The binder covers a patch of a bacterial PIN domain-containing protein where the two ends of the chain lie near the end of a helix and the loop that follows it. This surface mixes nonpolar side chains with polar ones and exposed backbone. All structures and binding outcomes here are computed, and none comes from an experiment.

Target sequence: MNLLLDTHALIWAANEPEKLPSAVRSAIEDPDNHIWISAVSAIEVAIKFRIGKLEGADELAKRFETVIAGFGFDQLPISVAHASLAGLLPFDHRDPFDRILIAQSQIEQYALVSNEKLFDQLGVIRFW

Starting binder, a nanobody: EVQLVESGGGLVQAGGSLRLSCVASGITNAFNFAAWYRQPPGNERDWVATIEGSSTIYADSVKGRFTVSRDNAKNTLYLQMNSLEPEDTATYYCWDQKNKIWGQGTLVTVSS

Here is the predicted structure of the unmutated complex.
């Protein structure tokens, strides 16, 4: 199954995997699953690091591509189609990072790994 | 018109079993990427199980007890629920990702 991590799930998977639900941790570790990391998580992690809000995940911020490759996670670039849909989504959720993740989940047909229950109303299949 | 209609809910004793069905009409190739959710009384809608092609994933609370499956010929998604517990009481909904539509729900009540 193709799983797209939200940024918070990525931070926990990289730094504090014991905080993930057992189903999520097992799914991430299952070799039959493909784990995707959006480019939007790279900018969000970098911003959090720069403003001092990224606790304990400095290596993820400093060496993002190397760290995710070391976990066997695949990179998901943001296409024009992803960005265009993110801007057009007909709901009031204003966080542009979340809107990009939702658009990517819809276009690529990936399950979104997130503890944000509000996403269940936003046209994605959420796993947590 | 595109519709998903759940059925098979009802009152069941703890330890019992139910099989829910979700029939799609007005669409083709339904349920290739689909999920079951449930909304317990007075609570938010929670994810239960997902199917994508032949792959399935389950919430921890139902793993080993529930099975999601699909019959393409009948355009139907199933949820087999075994060893039911009172905390499984909820309105159950199906979701089809391709068409981004919900069913109307079917109520399951598990009595102790």
């Amino acid at each position: 199954m193709n799983l797209l991590l939200d940024t918070h799930a990525l931070i926990w998977a990289a730094n504090e995997p014991e905080k993930l639900p057992s189903a999520v941790r097992s799914a991430i570790e299952d070799p039959d699953n493909h784990i995707w990391i959006s480019a939007v998580s790279a900018i969000e992690v970098a911003i959090k690091f720069r403003i001092g809000k990224l606790e304990g995940a400095d290596e993820l911020a400093k060496r993002f591509e190397t760290v995710i490759a070391g976990f066997g996670f695949d990179q998901l670039p943001i296409s024009v189609a992803h960005a265009s849909l993110a801007g057009l989504l007909p709901f009031d959720h204003r966080d542009p990072f979340d809107r990009i993740l939702i658009a990517q989940s819809q276009i690529e047909q990936y399950a979104l790994v997130s503890n944000e229950k509000l996403f269940d109303q936003l046209g994605v299949i959420r796993f947590w | 018109e595109v519709q998903l209609v759940e059925s098979g809910g009802g009152l069941v004793q703890a330890g019992g079993s139910l099989r829910l069905s979700c029939v799609a009409s007005g669409i083709t190739n339904a349920f290739n990427f689909a999920a079951w959710y449930r909304q317990p009384p007075g609570n938010e809608r929670d994810w239960v199980a997902t199917i994508e092609g032949s792959s399935t994933i389950y919430a921890d609370s139902v793993k080993g007890r529930f099975t999601v499956s699909r019959d393409n010929a009948k355009n139907t998604l199933y949820l087999q629920m075994n060893s039911l517990e009172p905390e499984d009481t909820a309105t159950y909904y199906c979701w089809d990702q391709k068409n981004k539509i919900w069913g109307q729900g079917t109520l399951v009540t598990v009595s102790s």

Numbering runs sequentially along each chain and follows no antibody scheme. At the start, the binder's F33, A35, T50, W95 and Q97 gather around target I125, its CDR2 covers target M1, and its W47 and I57 meet target F127. Each design is compared with the parent, the best design so far.

The first design mutates F to L at position 33, in CDR1, and K to Q at position 100, in CDR3. Its predicted grip on the target is tighter than before. L33 keeps the ring's contacts with target Q109, Y110 and I125 but not A111. Q100 still lies against target Q106 and adds a hydrogen bond to the G123 backbone. Elsewhere, binder E52 and Q97 gain hydrogen bonds while Y37 and D60 lose theirs. The two mutations cannot be credited separately, and both pass into the new parent.

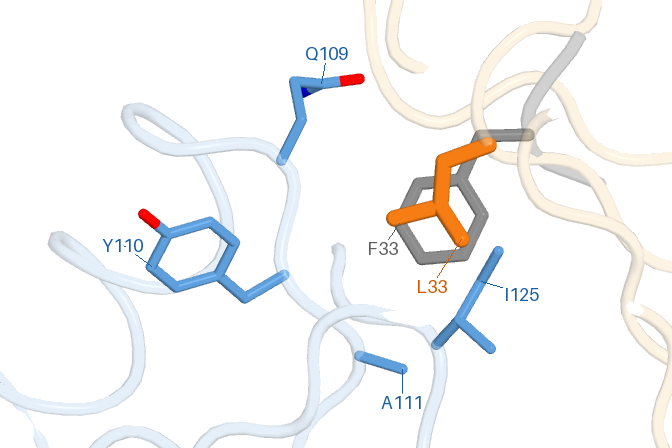
F to L at position 33, with the old side chain gray, the new one orange, and target Q109, Y110, A111 and I125 blue. Only one of the repeated predictions is pictured each time, with dashes for its possible hydrogen bonds; the text follows the consensus of the predictions, so the two can differ.

Mutating S to L at position 55, in CDR2, renders the binder much less potent at binding in the prediction. The serine sits against target M1 and hydrogen-bonds to its backbone. With leucine the binder cannot be placed reliably, perhaps because the larger side chain crowds the target's N terminus.

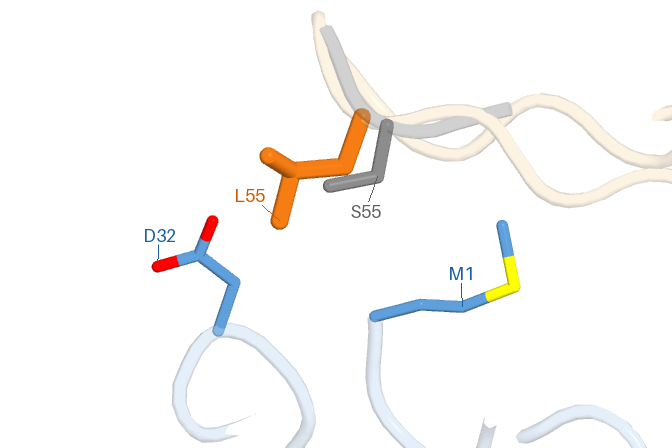
S to L at position 55, near target M1 and D32.

In the binder's CDR1, L to T at position 33 greatly weakens predicted binding. No dependable complex emerges. Threonine is shorter and more polar than leucine, and probably cannot cover target Q109, Y110 and I125 in the same way.

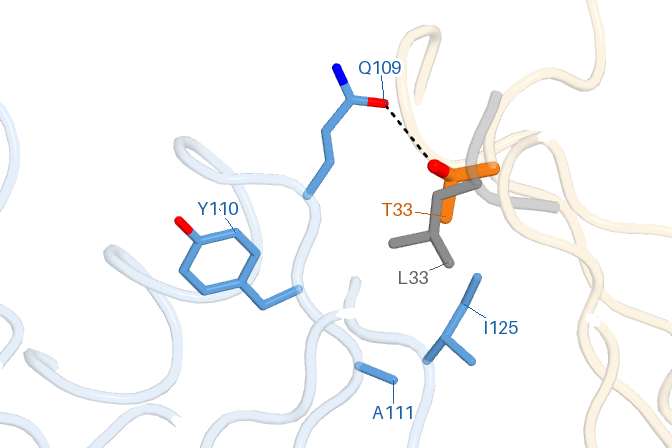
L to T at position 33, with target Q109, Y110, A111 and I125.

With T to S at position 50, in CDR2, the binder's modelled hold loosens. Threonine rests on target M1 and I125, whereas serine only grazes them. The missing methyl group seems to supply useful contact with these two nonpolar side chains.

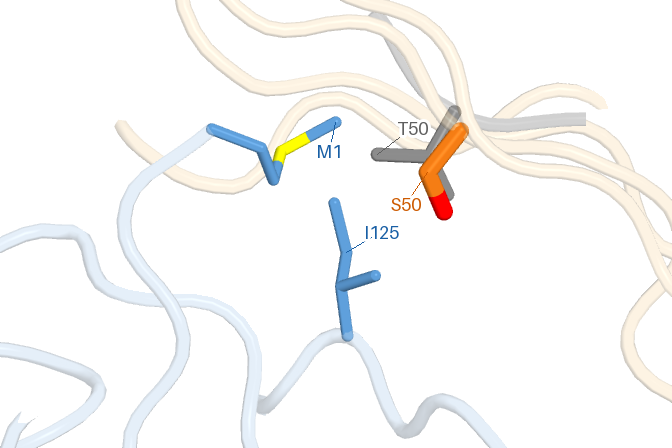
T to S at position 50, beside target M1 and I125.

Next come A to W at position 35, in CDR1, and K to N at position 98, in CDR3. Against the parent, this design is predicted to bind far more weakly, and its placement is uncertain. In the parent, A35 touches target I125 and the backbone of K98 hydrogen-bonds to target Q109. An indole may not fit where a methyl group sat, though the asparagine could also contribute.

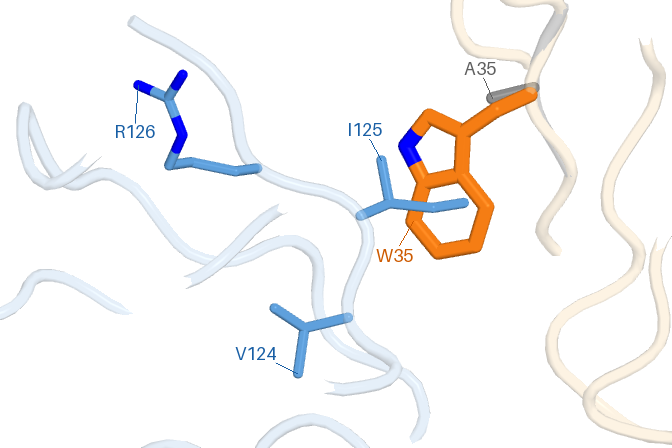
A to W at position 35, overlaid on the parent's pose, with target V124, I125 and R126.

A design with N to Q at position 32, in CDR1, and Q to K at position 100 has a much looser predicted grip and no trustworthy pose. In the parent, N32 makes no steady target contact, while Q100 engages target Q106 and G123. Losing the hydrogen bond to G123 may matter, but the starting binder docks with lysine here, so that mutation alone is not a clear explanation.

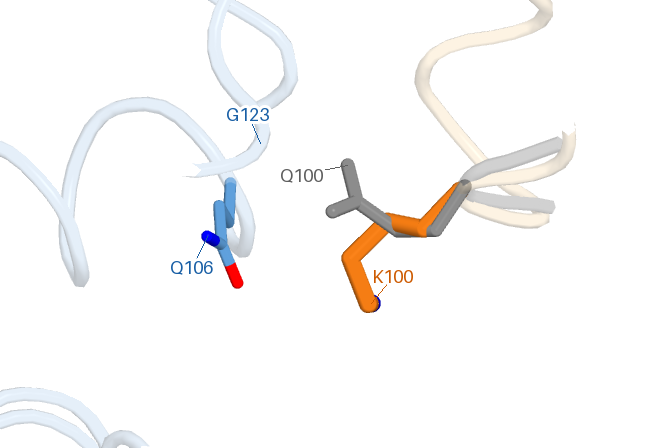
Q to K at position 100, with target Q106 and G123.

Mutating L to I at position 33 makes the binder a far poorer predicted partner, with no well-defined binding mode. Isoleucine is as large and as nonpolar as leucine but branches closer to the backbone, as threonine does. Shape therefore seems to matter against target Q109, Y110 and I125.

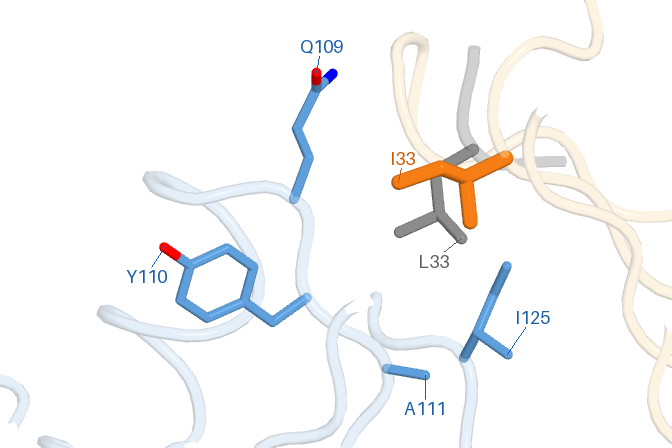
L to I at position 33, facing target Q109, Y110, A111 and I125.

In CDR2, E to S at position 52 sharply weakens computed binding, leaving the pose unresolved. The glutamate lies along target M1 and N2 and hydrogen-bonds to both the backbone and the side chain of N2. Serine is polar too, but is probably too short to reproduce these bonds.

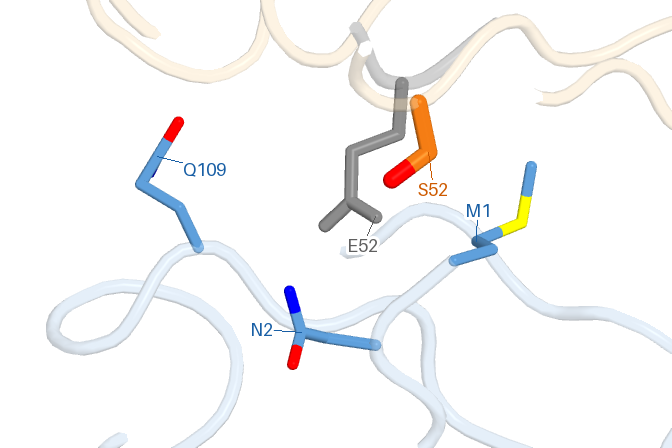
E to S at position 52, overlaid on the parent's pose, with target M1, N2 and Q109.

With Q to E at position 97, in CDR3, the predicted hold loosens greatly and the binder finds no reliable position. Q97 contacts target Q109 and hydrogen-bonds to the backbone of S105. Glutamate has nearly the same shape but lacks the amide's hydrogen bond donor, and its charge is likely unwelcome near backbone carbonyls.

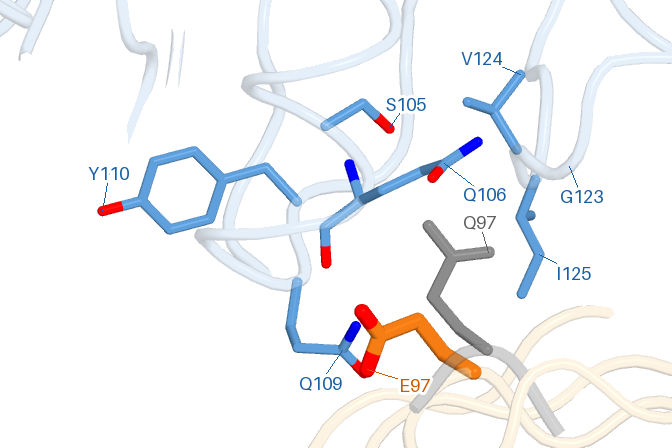
Q to E at position 97, overlaid on the parent's pose, among target S105, Q106, Q109, Y110 and G123 to I125.

The design with K to G at position 98 is predicted to bind more tightly than the parent. The backbone hydrogen bond from this position to target Q109 gives way to a faint contact, and binder N32 bonds to Q109 instead. Glycine may let CDR3 settle more comfortably, though this exchange of contacts does not itself explain the gain. G98 is carried forward.

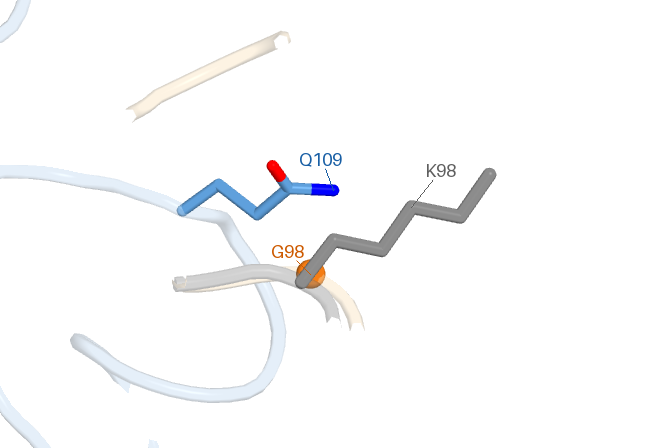
K to G at position 98, next to target Q109.

Combining Q to F at position 97 with G to L at position 98 gives a far looser modelled grip, without a credible pose. Phenylalanine cannot make the glutamine's hydrogen bond to target S105, and leucine adds bulk where glycine only brushes target Q109. Either could be responsible.

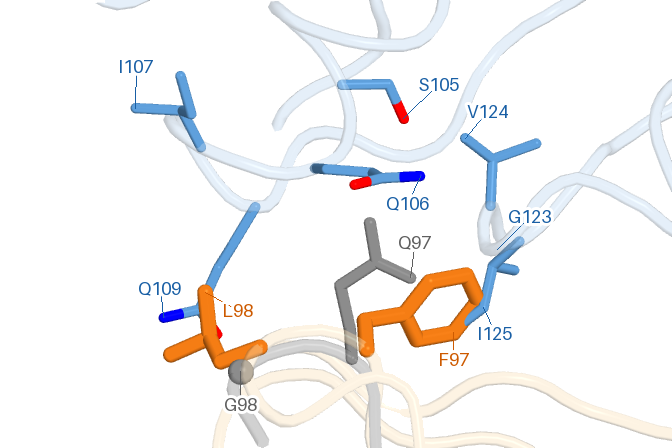
Q to F at position 97 and G to L at position 98, overlaid on the parent's pose, with target S105 to I107, Q109 and G123 to I125.

Mutating I to W at position 51, in CDR2, leaves the binder much less potent in the prediction. Both side chains have only marginal contact with target M1. Binder N32 and Q97 lose their contacts with target Q109, while L33 reaches A111 and Q97 reaches V124. These shifts do not clearly account for so large a drop, and the tryptophan may disturb the nanobody's own packing.

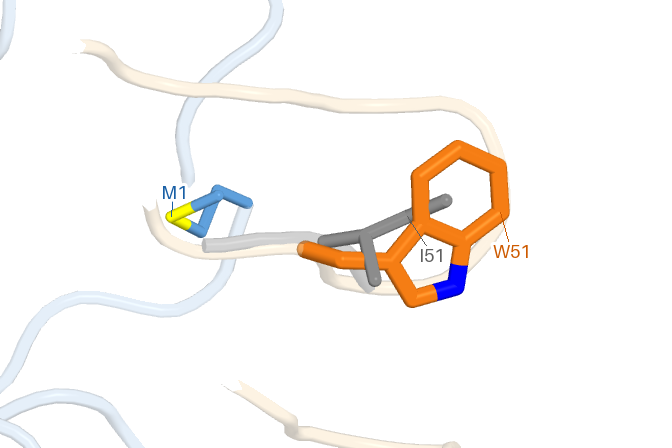
I to W at position 51, near target M1.

In CDR2, T to L at position 50 greatly strengthens predicted binding. Leucine meets the same target residues, M1 and I125, with more nonpolar surface. Together with the serine result, this suggests a hydrophobic space that threonine only partly fills. The backbone of binder L33 now hydrogen-bonds to target Q109 while N32 lets go, and binder W47 bonds to the backbone of target R126. This design becomes the parent.

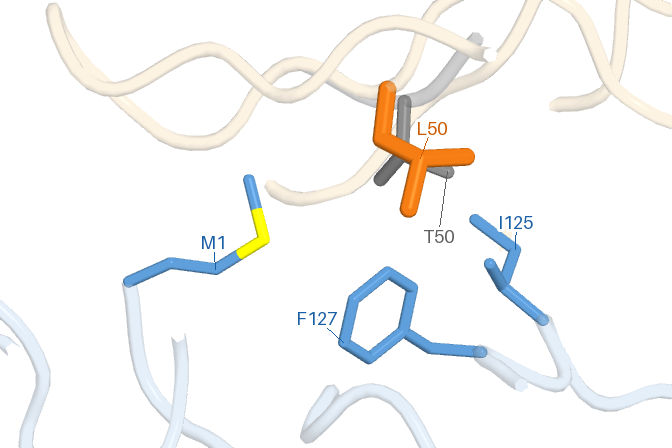
T to L at position 50, with target M1, I125 and F127.

With S to A at position 55, the computed hold is essentially unchanged. Alanine keeps the contact with target M1 but loses the hydrogen bond to its backbone, and binder N32 returns to target Q109. Since leucine is poorly tolerated here, small size appears to matter more than the hydroxyl. The parent keeps its serine.

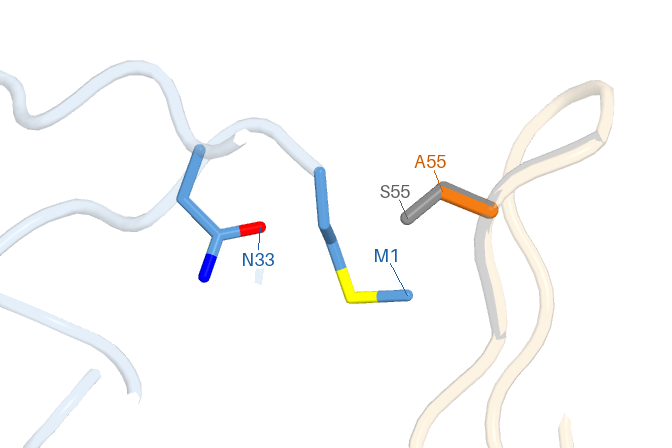
S to A at position 55, with target M1 and N33.

Set against the parent, the design with E to L at position 52 is expected to bind far more weakly. Leucine touches target M1 and A111 but gives up the hydrogen bonds to N2. Binder A35 loses target I125, W47 loses F127, and binder D46 comes near the like-charged target D120. As with serine, the result suggests that glutamate's bonds to N2 help seat the whole binder.

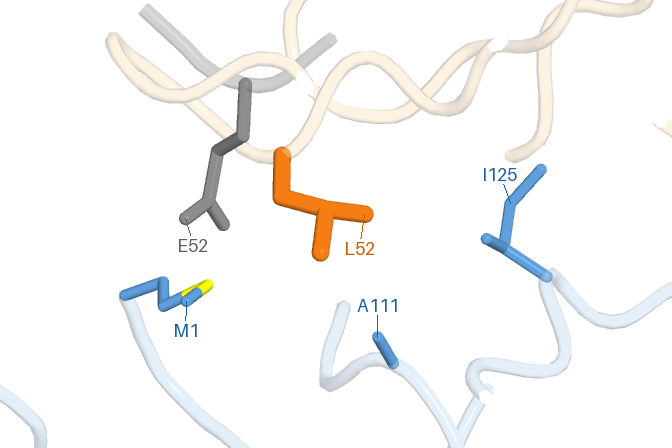
E to L at position 52, with the parent overlaid on the new pose, beside target M1, A111 and I125.

A design pairing L to I at position 33 with I to Q at position 57, in CDR2, has a much looser predicted grip and cannot be docked with confidence. Glutamine puts a polar group where I57 lies against target M1 and F127. Isoleucine at position 33 is already very unfavorable alone in an earlier parent, so the cost of the glutamine remains unknown.

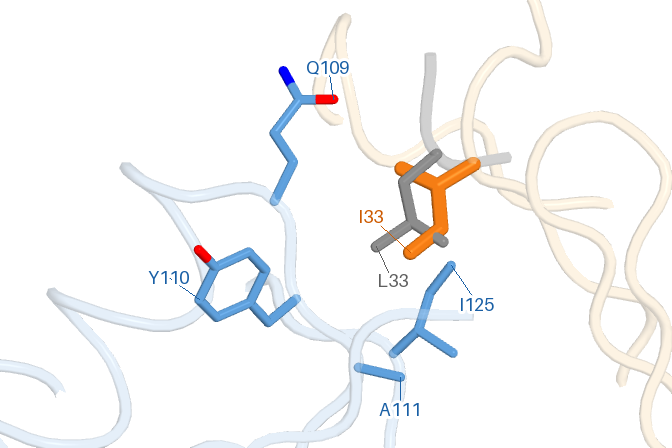
L to I at position 33, shown with target Q109, Y110, A111 and I125.

Mutating L to F at position 33 restores the starting residue and renders the binder much less potent in the model. The ring contacts target Q109, Y110, I125 and also A111, but this position's backbone hydrogen bond to Q109 disappears, as does the bond from binder Q97 to the I125 backbone. The extra bulk may hold these polar partners apart.

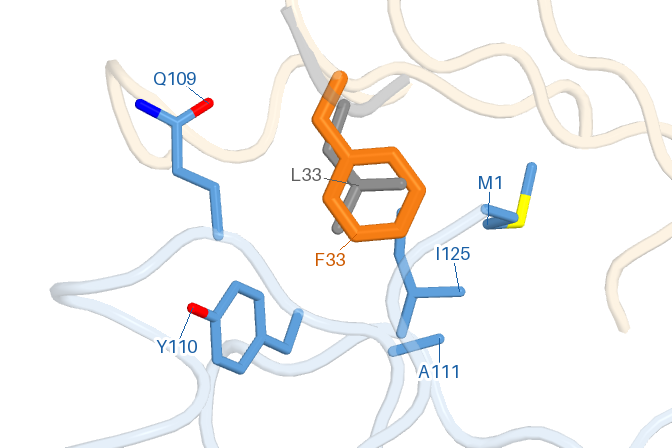
L to F at position 33, with target M1, Q109, Y110, A111 and I125.

In CDR1, L to D at position 33 severely weakens predicted binding, and no convincing complex forms. Aspartate branches at the same carbon as leucine, but placing its charge against target Y110 and I125 would probably cost it water without supplying a good partner.

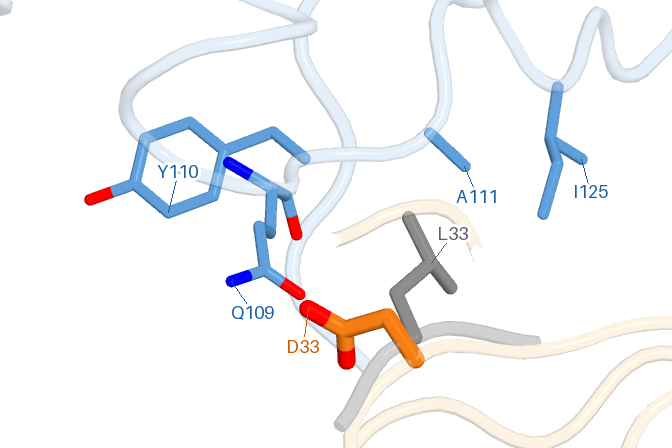
L to D at position 33, overlaid on the parent's pose, with target Q109, Y110, A111 and I125.

With L to Y at position 50 and I to L at position 57, the modelled hold loosens greatly. Y50 leaves target M1, lies along I125, R126 and F127, and hydrogen-bonds to the R126 backbone. L57 keeps the contacts with target M1 and F127. Binder W47 loses its own bond to R126, and N32 replaces L33 as a hydrogen bond partner of target Q109. Tyrosine may be too large for the space, but its effect cannot be separated from that of L57.

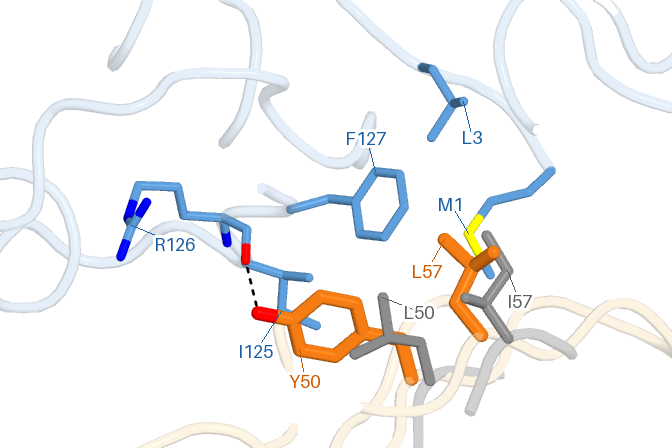
L to Y at position 50 and I to L at position 57, with target M1, L3, I125, R126 and F127.

The best design overall carries F to L at position 33, T to L at position 50, K to G at position 98 and K to Q at position 100. It is predicted to bind far better than the starting binder, with a confidently modelled interface.

Final sequence: EVQLVESGGGLVQAGGSLRLSCVASGITNAFNLAAWYRQPPGNERDWVALIEGSSTIYADSVKGRFTVSRDNAKNTLYLQMNSLEPEDTATYYCWDQGNQIWGQGTLVTVSS

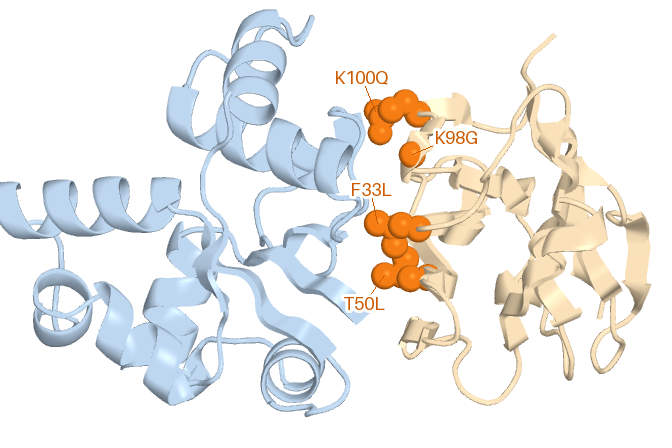
The whole final complex, with the target pale blue, the binder pale orange, and the side chains that differ from the start as orange spheres.

For this target, the predictions favor closely fitted nonpolar side chains over M1, Y110, I125 and F127. Leucine is the best residue tried at binder positions 33 and 50. Binder A35, W47, I57 and W95 complete this cover, though none is tested alone.

Around that center, the predictions favor polar groups that reach the target's backbone and amides. Binder position 52 needs the reach and hydrogen bonding of glutamate toward target N2, and position 97 does best with a neutral glutamine toward the S105 and I125 backbone. Glutamine at position 100 bonds to target G123, although its separate contribution is unknown. Position 55 suits a small residue, serine or alanine, and position 98 prefers glycine to lysine.

The predictions argue against branching next to the backbone, a ring or a negative charge at position 33, and against shrinking position 50, replacing E52 with serine or leucine, or putting glutamate at position 97. Added bulk at positions 51 and 55 is also disfavored, as it may be at 35 and with tyrosine at 50, where the evidence comes only from paired mutations.